Design review of a minibinder against a Kocuria DUF1918 protein

The target was a DUF1918 domain-containing protein from Kocuria, and the sequence used may represent a single domain of it.

Target sequence: MTAPSPTTAPARWILGLSRVAPGDRIEVWEHRKLRCTGTVSQVAPHLGVLWLLEDRTGIPRLATLRDHRLRRCPLRPAA

The starting design, an 83-residue minibinder: SLYDLLRELLKIFQSVKDPREKKELFNIFWKFVKKANRNYRSSRKIKRLGKRMYKKVERLFRKHGQYDEEIMRRLKREVERIN

Predicted structure:
Amino acid sequence: MTAPSPTTAPARWILGLSRVAPGDRIEVWEHRKLRCTGTVSQVAPHLGVLWLLEDRTGIPRLATLRDHRLRRCPLRPAA
Amino acid sequence: SLYDLLRELLKIFQSVKDPREKKELFNIFWKFVKKANRNYRSSRKIKRLGKRMYKKVERLFRKHGQYDEEIMRRLKREVERIN
């Protein structure tokens, strides 16, 4: 049983918010459509809610695990 | 439900255009959300926190001349419907 893939990319789909912190980069998906990407500004893990700042506009958006699928942005996709 | 209140808060937040008022409003809303998150098991405490948040929003809107009876009525309704 050997460790480690040399890849450092984490599992990307977010199933709970307990490990999500301000500064994290996430994608917000709705019905298989990417709605926005942004940087987490505030997290309420027990409520399943976060606020993020959308990358291009800086607009705050509310995202919930109830209404959205959330995924961490890839650190470094293969070019 | 609490999620209906959160959606109402977002609608109110989006309706405010003045950046200073918007920042103050965000601070009020997020203080409520953080406290509700800490008390997630008690709808009674969350409702009490919601009522306090309501009063802060009312004070803010009166301070900036933005008081709107319909907006405040809807916010109060969602706070009272928590649980």
């Amino acid at each position: 049983m050997t460790a480690p893939s040399p890849t450092t990319a984490p599992a990307r789909w977010i199933l709970g918010l307990s490990r999500v912190a301000p500064g994290d980069r996430i994608e917000v998906w709705e019905h298989r459509k990417l709605r926005c990407t942004g940087t987490v500004s505030q997290v309420a893990p027990h409520l399943g809610v976060l606020w993020l700042l959308e990358d291009r506009t800086g607009i705050p958006r509310l995202a919930t695990l109830r209404d959205h699928r959330l995924r961490r942005c890839p650190l470094r996709p293969a070019a | 439900s609490l999620y209906d209140l959160l959606r109402e808060l977002l609608k109110i937040f989006q309706s405010v255009k003045d950046p200073r008022e918007k920042k103050e409003l965000f601070n009020i809303f997020w203080k409520f959300v953080k406290k509700a998150n800490r008390n997630y098991r008690s709808s009674r405490k969350i409702k009490r926190l919601g009522k306090r948040m309501y009063k802060k929003v009312e004070r803010l809107f009166r301070k900036h001349g933005q008081y709107d009876e319909e907006i405040m009525r809807r916010l109060k309704r969602e706070v009272e419907r928590i649980n």

The site on the target comprised strand residues Q42 to A44, V49, W51 and I59 to L62, helical residues P45 to L47, and loop residues R66 and D67. All structures and outcomes described here were computed, and none was measured in an experiment.

At the start, the binder's first helix placed L2 against target L47, Y3 against V49 and R66, L6 against V49, L10 against L62 and F13 against P60. Y3 also hydrogen bonded to the target's L47 backbone, and R7 formed a salt bridge with target D67. On the binder's second helix, F26 and W30 met target W51, with W30 also hydrogen bonding to Q42, while N37 lay against target A44, H46 and L47. Binder Y40, in the following loop, touched target H46.

The first trial replaced F with Q at position 29, in the second helix, and gave a predicted gain. Neither side chain kept a lasting contact with the target, so any effect was probably indirect, perhaps through the way the helices settled. Binder L10 gained contact with target P60, binder Q14 formed a hydrogen bond to the P60 backbone, and binder F26 shifted from target W51 to Q42. With Q29, this became the best design so far.

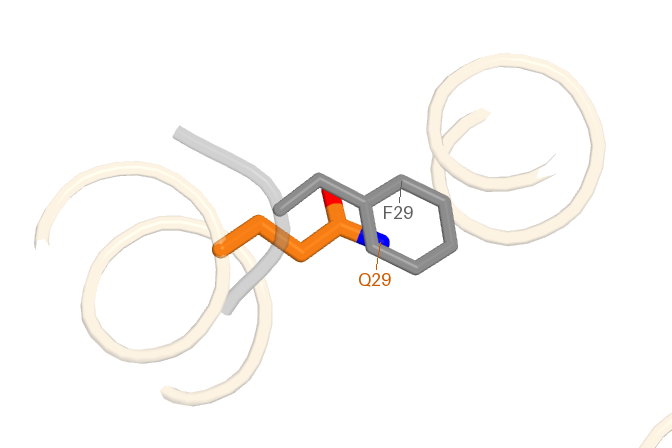
F to Q at position 29, with no target residue near enough to draw; in the close-ups the old side chain is gray, the new one orange and target residues blue. These views use one predicted model apiece and draw its polar contacts as dashes; the discussion ignores those that don't recur across predictions.

The second trial combined Y to F at position 3, W to Q at position 30 and N to V at position 37. It ranked far lower than the best design so far, and the binder could not be placed reliably on the target. F lacks the hydroxyl that probably linked Y3 to the target's L47 backbone. Q offers much less surface than the W that had covered target Q42 and W51, and V has no amide for the hydrogen bonds that N37 made to the backbone of target H46 and L47. Any of these could have contributed, and none was kept.

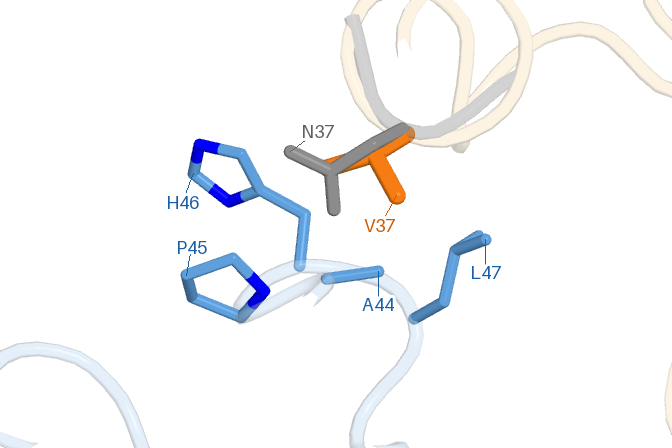
N to V at position 37, laid onto the earlier design's pose, with target A44, P45, H46 and L47.

Predicted affinity decreased in the third trial, N to D at position 37. D is nearly the same shape as N, and it kept the contacts with target A44, H46 and L47, including the backbone hydrogen bonds. It even added a hydrogen bond to H46, while binder Y3 reached target T64. The contacts did not explain the loss, though a partly buried charge may have carried a cost in this design. N37 stayed.

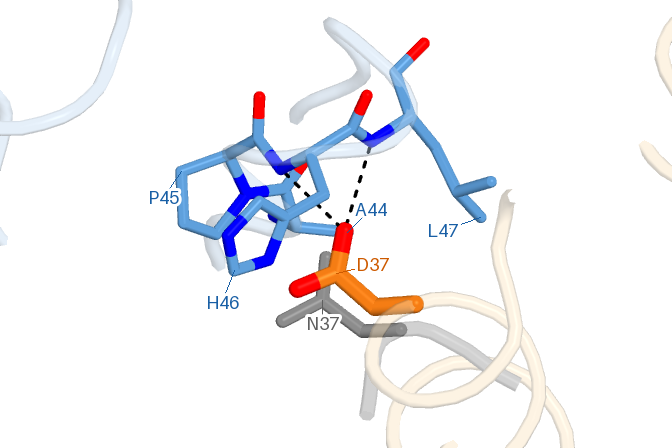
N to D at position 37, beside target A44, P45, H46 and L47.

The fourth trial, Y to P at position 40, produced a large predicted loss. The loop residue touched target H46 both before and after, so the contacts offered no clear cause. Proline removes an aromatic ring and restricts the backbone, and either may have mattered in this version of the loop. The best design so far was unchanged.

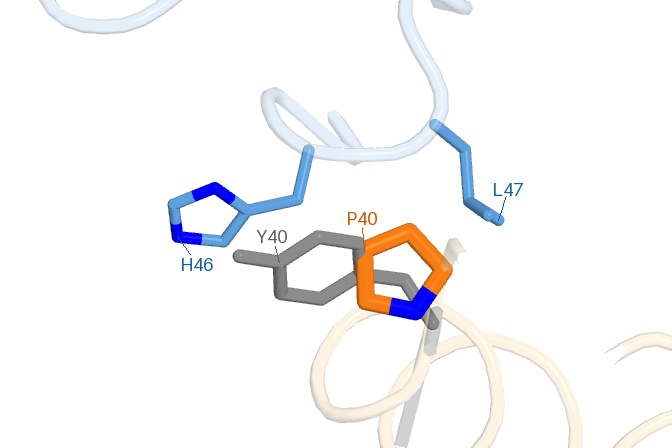
Y to P at position 40, near target H46 and L47.

In the fifth trial, A to I at position 36 ranked far lower. The small alanine, in the second helix, had only grazed target L47, and with isoleucine the predicted binding arrangement became uncertain. A light contact need not mean spare room: the branched side chain may have crowded L47 or the binder's own neighboring residues. A36 was retained.

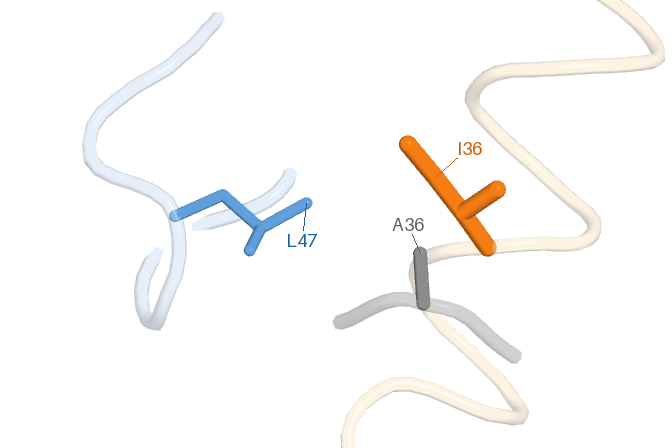
A to I at position 36, next to target L47.

The sixth trial replaced F with M at position 26, and predicted affinity decreased. F26 had rested against target Q42, whereas methionine only brushed P60. Binder W30 gained a hydrogen bond to Q42, but binder L10 lost target P60 and R61, and binder Q14 lost its bond to the P60 backbone. The rigid ring may have helped seat both helices in a way that a flexible chain could not, and it remained in the design.

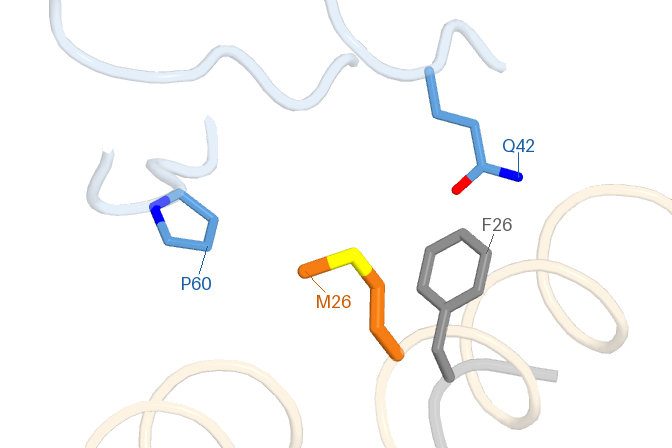
F to M at position 26, with target Q42 and P60.

The seventh trial made three replacements in the first helix: L to Q at position 2, Y to F at position 3 and L to F at position 6. The result was a large predicted loss, with no dependable model of the complex. L2 had given target L47 a nonpolar partner, Y3 had bonded to that residue's backbone, and L6 had met target V49. Added polarity, a missing hydroxyl and extra bulk were all plausible causes that this trial could not separate. The variant was dropped.

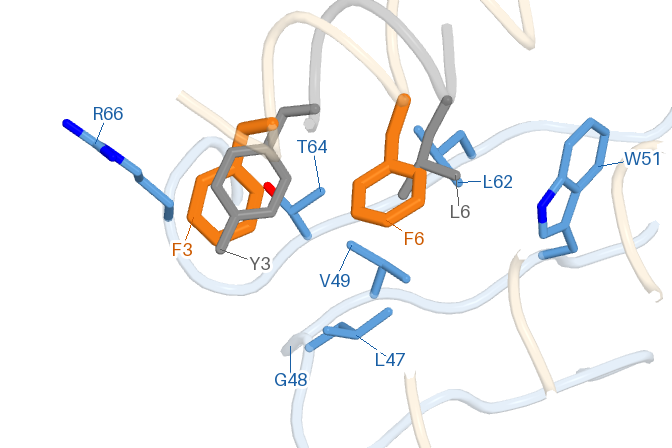
Y to F at position 3 and L to F at position 6, with target L47, G48, V49, W51, L62, T64 and R66.

A to M at position 36, the eighth trial, also ranked far lower. The alanine's slight contact with target L47 again gave way to an uncertain placement of the binder. Methionine is unbranched, flexible and well suited to helices, so its sharing an outcome with isoleucine suggested that size was the difficulty. Alanine stayed.

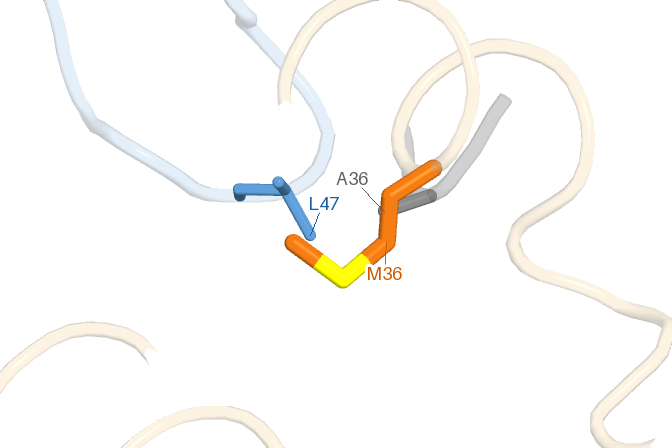
A to M at position 36, next to target L47.

The ninth trial changed N to A at position 37, and predicted affinity decreased sharply. No trustworthy arrangement of the complex emerged. Alanine could neither reach as far toward target A44, H46 and L47 nor offer side-chain hydrogen bonds to their backbone. Because this replacement came alone, it was good evidence that the polar side chain helped anchor the binder, and N37 was kept.

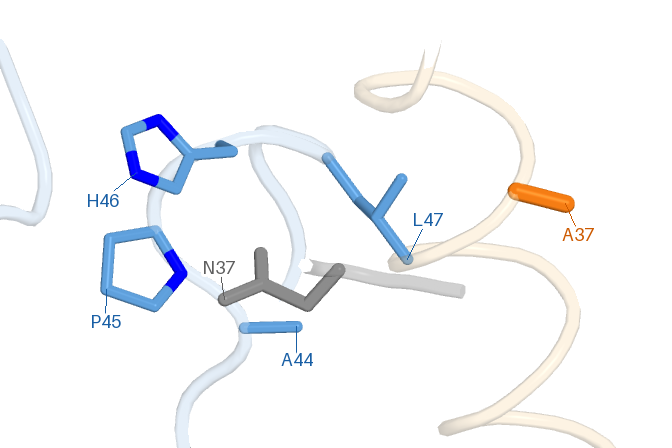
N to A at position 37, laid onto the earlier design's pose, with target A44, P45, H46 and L47.

The tenth trial combined L to D at position 10, Y to P at position 40 and S to D at position 42, and it ranked higher. L10 had touched target P60, R61 and L62, while D10 kept only L62. P40 still met target H46, and binder position 42, in the loop, stayed clear of the target with either side chain. Elsewhere, binder F13 and K22 gained target I59, and binder F26 regained target W51.

The acidic residues may have helped by offsetting the binder's strong positive charge near an arginine-rich target, though neither formed a salt bridge with it. No single replacement could be credited. Proline at position 40 had been a large predicted loss alone, so its effect apparently depended on the accompanying changes or was outweighed by them. All three were carried forward with Q29 as the best design so far.

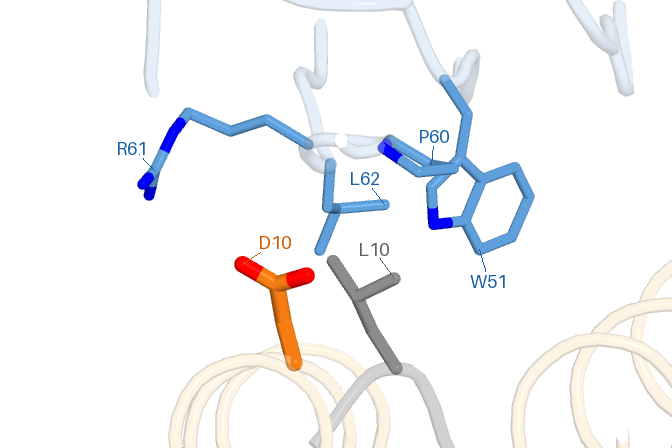
L to D at position 10, with target W51, P60, R61 and L62.

The eleventh trial introduced Y to P at position 3, R to N at position 7 and P to M at position 40. A large predicted loss followed, and the binder's position became unreliable. Proline removed the ring that had met target V49 and R66 and bonded to the L47 backbone. Asparagine could not sustain R7's salt bridge with target D67, although it also removed a positive charge close to R66. Methionine freed the loop backbone beside target H46. Their separate effects were unknown, and all were discarded.

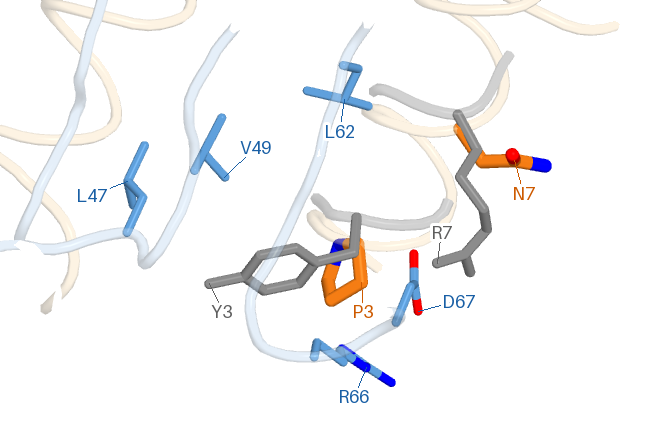
Y to P at position 3 and R to N at position 7, laid onto the earlier design's pose, with target L47, V49, L62, R66 and D67.

The twelfth trial returned to N to D at position 37, this time with essentially no predicted change. D preserved the contacts with target A44, H46 and L47 and the backbone hydrogen bonds. The penalty seen in the third trial therefore depended on the surrounding design. A short polar side chain appeared to suit this spot, but the charge brought no advantage, so N37 remained.

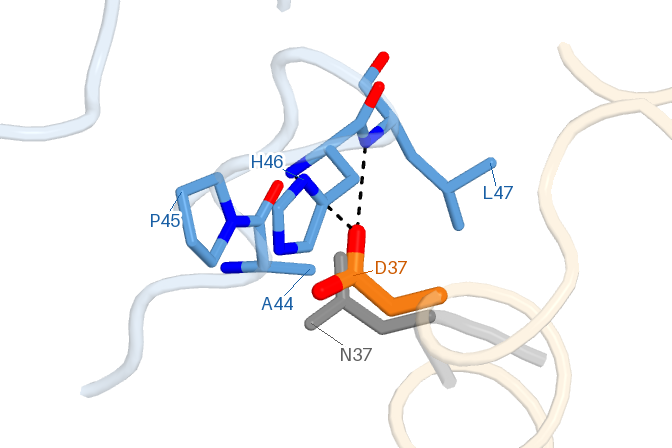
N to D at position 37, with target A44, P45, H46 and L47.

F to V at position 13, the thirteenth trial, ranked far lower. The phenylalanine had extended from the first helix to target I59 and P60, and valine no longer held any contact with the target. Binder K22 also lost I59, and binder F26 lost P60. The large ring probably both covered this nonpolar patch and supported its neighbors there. The best design so far kept F13.

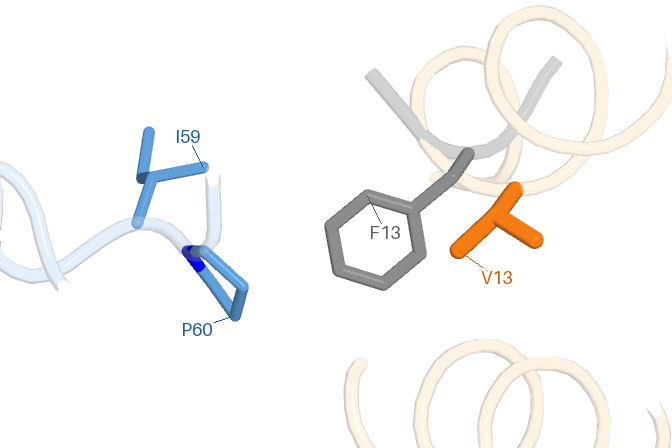
F to V at position 13, with target I59 and P60.

The fourteenth trial combined L to Y at position 6, R to Y at position 7 and W to L at position 30. Predicted affinity decreased steeply, and the complex could not be modelled with confidence. L6 had lightly touched target V49 and L62, where tyrosine may have been too bulky. Y7 gave up the charge that paired with target D67, and L30 was much smaller than the ring system that had spanned target Q42, V43 and W51. The loss could not be assigned to one replacement, and none was adopted.

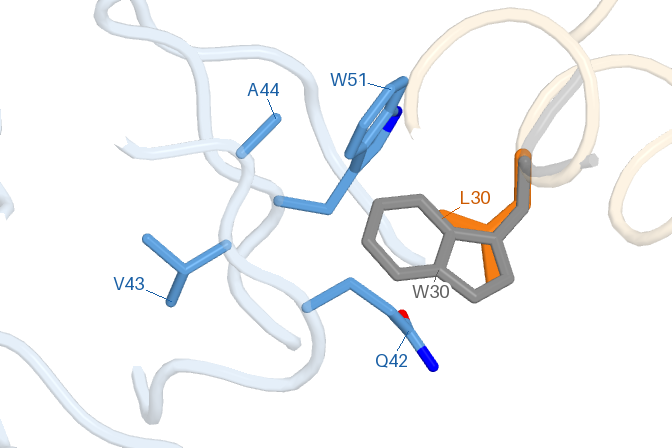
W to L at position 30, laid onto the earlier design's pose, with target Q42, V43, A44 and W51.

The fifteenth trial made L to V at position 6, F to Q at position 26 and N to G at position 37, for a large predicted loss. V6 touched target L62 but no longer V49. Q26 kept target W51 and P60, lost Q42 and hydrogen bonded to S41. G37 gave up all of the asparagine's contacts. Binder Y3 reached target T64 but lost its bond to the L47 backbone, and binder F13 left I59 and P60. Losing N37 was a plausible contributor, given the alanine result, though it was not isolated here. The variant was set aside.

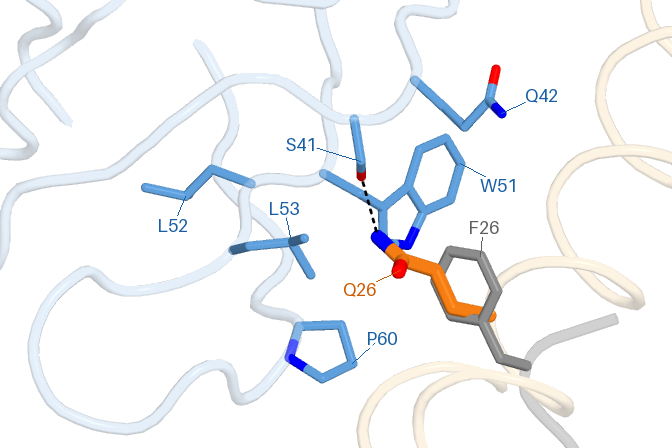
F to Q at position 26, with target S41, Q42, W51, L52, L53 and P60.

The sixteenth trial, K to Q at position 23, ranked about level with the best design so far. Neither residue at this second-helix position engaged the target consistently, which fitted the neutral result. Removing this one positive charge brought no evident benefit, and K23 stayed.

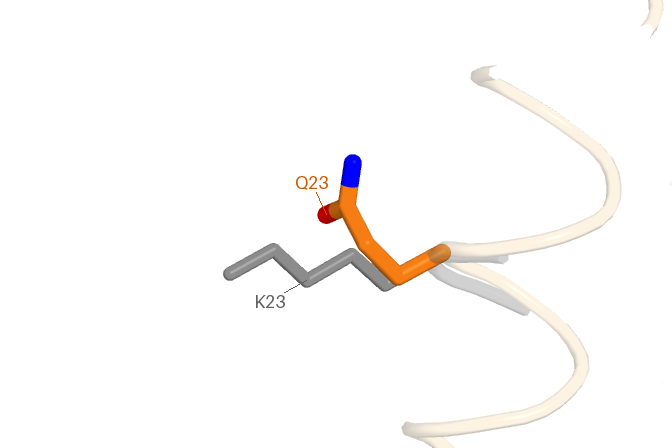
K to Q at position 23, with no target residue near enough to draw.

The seventeenth trial changed F to S at position 26, W to Q at position 30 and N to S at position 37. It ranked far lower, leaving no well-defined binding arrangement. The replacements removed both aromatic side chains from around target Q42 and W51 and shortened the residue that had bonded to the H46 and L47 backbone. Together they probably stripped the second helix of most of its hold, and they were not kept.

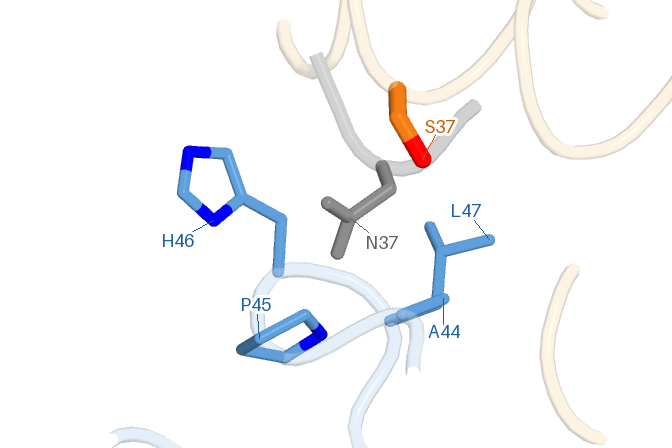
N to S at position 37, with target A44, P45, H46 and L47.

The best design overall came from the tenth trial. It carried F to Q at position 29, L to D at position 10, Y to P at position 40 and S to D at position 42. It showed a large predicted gain over the start, and its interface was modelled with confidence.

Final sequence: SLYDLLRELDKIFQSVKDPREKKELFNIQWKFVKKANRNPRDSRKIKRLGKRMYKKVERLFRKHGQYDEEIMRRLKREVERIN

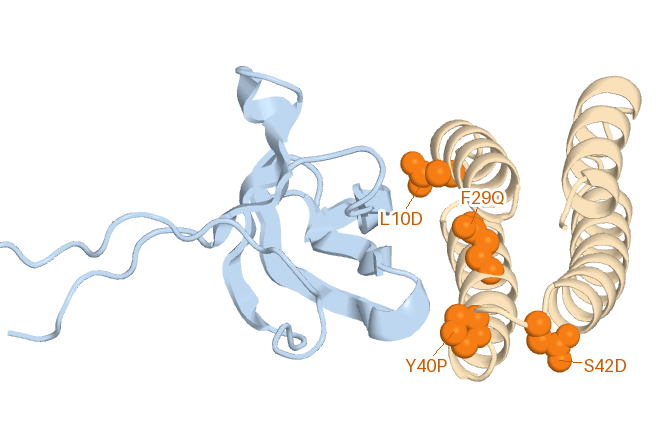
The whole final complex, with the target pale blue, the binder pale orange and the side chains that differ from the start as orange spheres.

For this target, the predictions favored a short, hydrogen-bonding side chain at binder position 37 against the H46 and L47 backbone, with N the safest choice, and a small alanine beside it at position 36. They favored aromatic rings at binder position 13, over target I59 and P60, and at position 26, among target Q42, W51 and P60. Binder W30 over target Q42, V43 and W51, L2 and Y3 at target L47, and R7 paired with target D67 also looked worth preserving, although they were changed only in combinations. Binder Q14, K22 and V33 supplied further contacts but were never varied.

Away from the contact surface, the predictions favored Q over F at position 29, and they supported D10, P40 and D42 only as a set. They argued against enlarging position 36, removing the polar side chain at 37, giving up the ring at 13 or 26, and introducing proline at 40 on its own.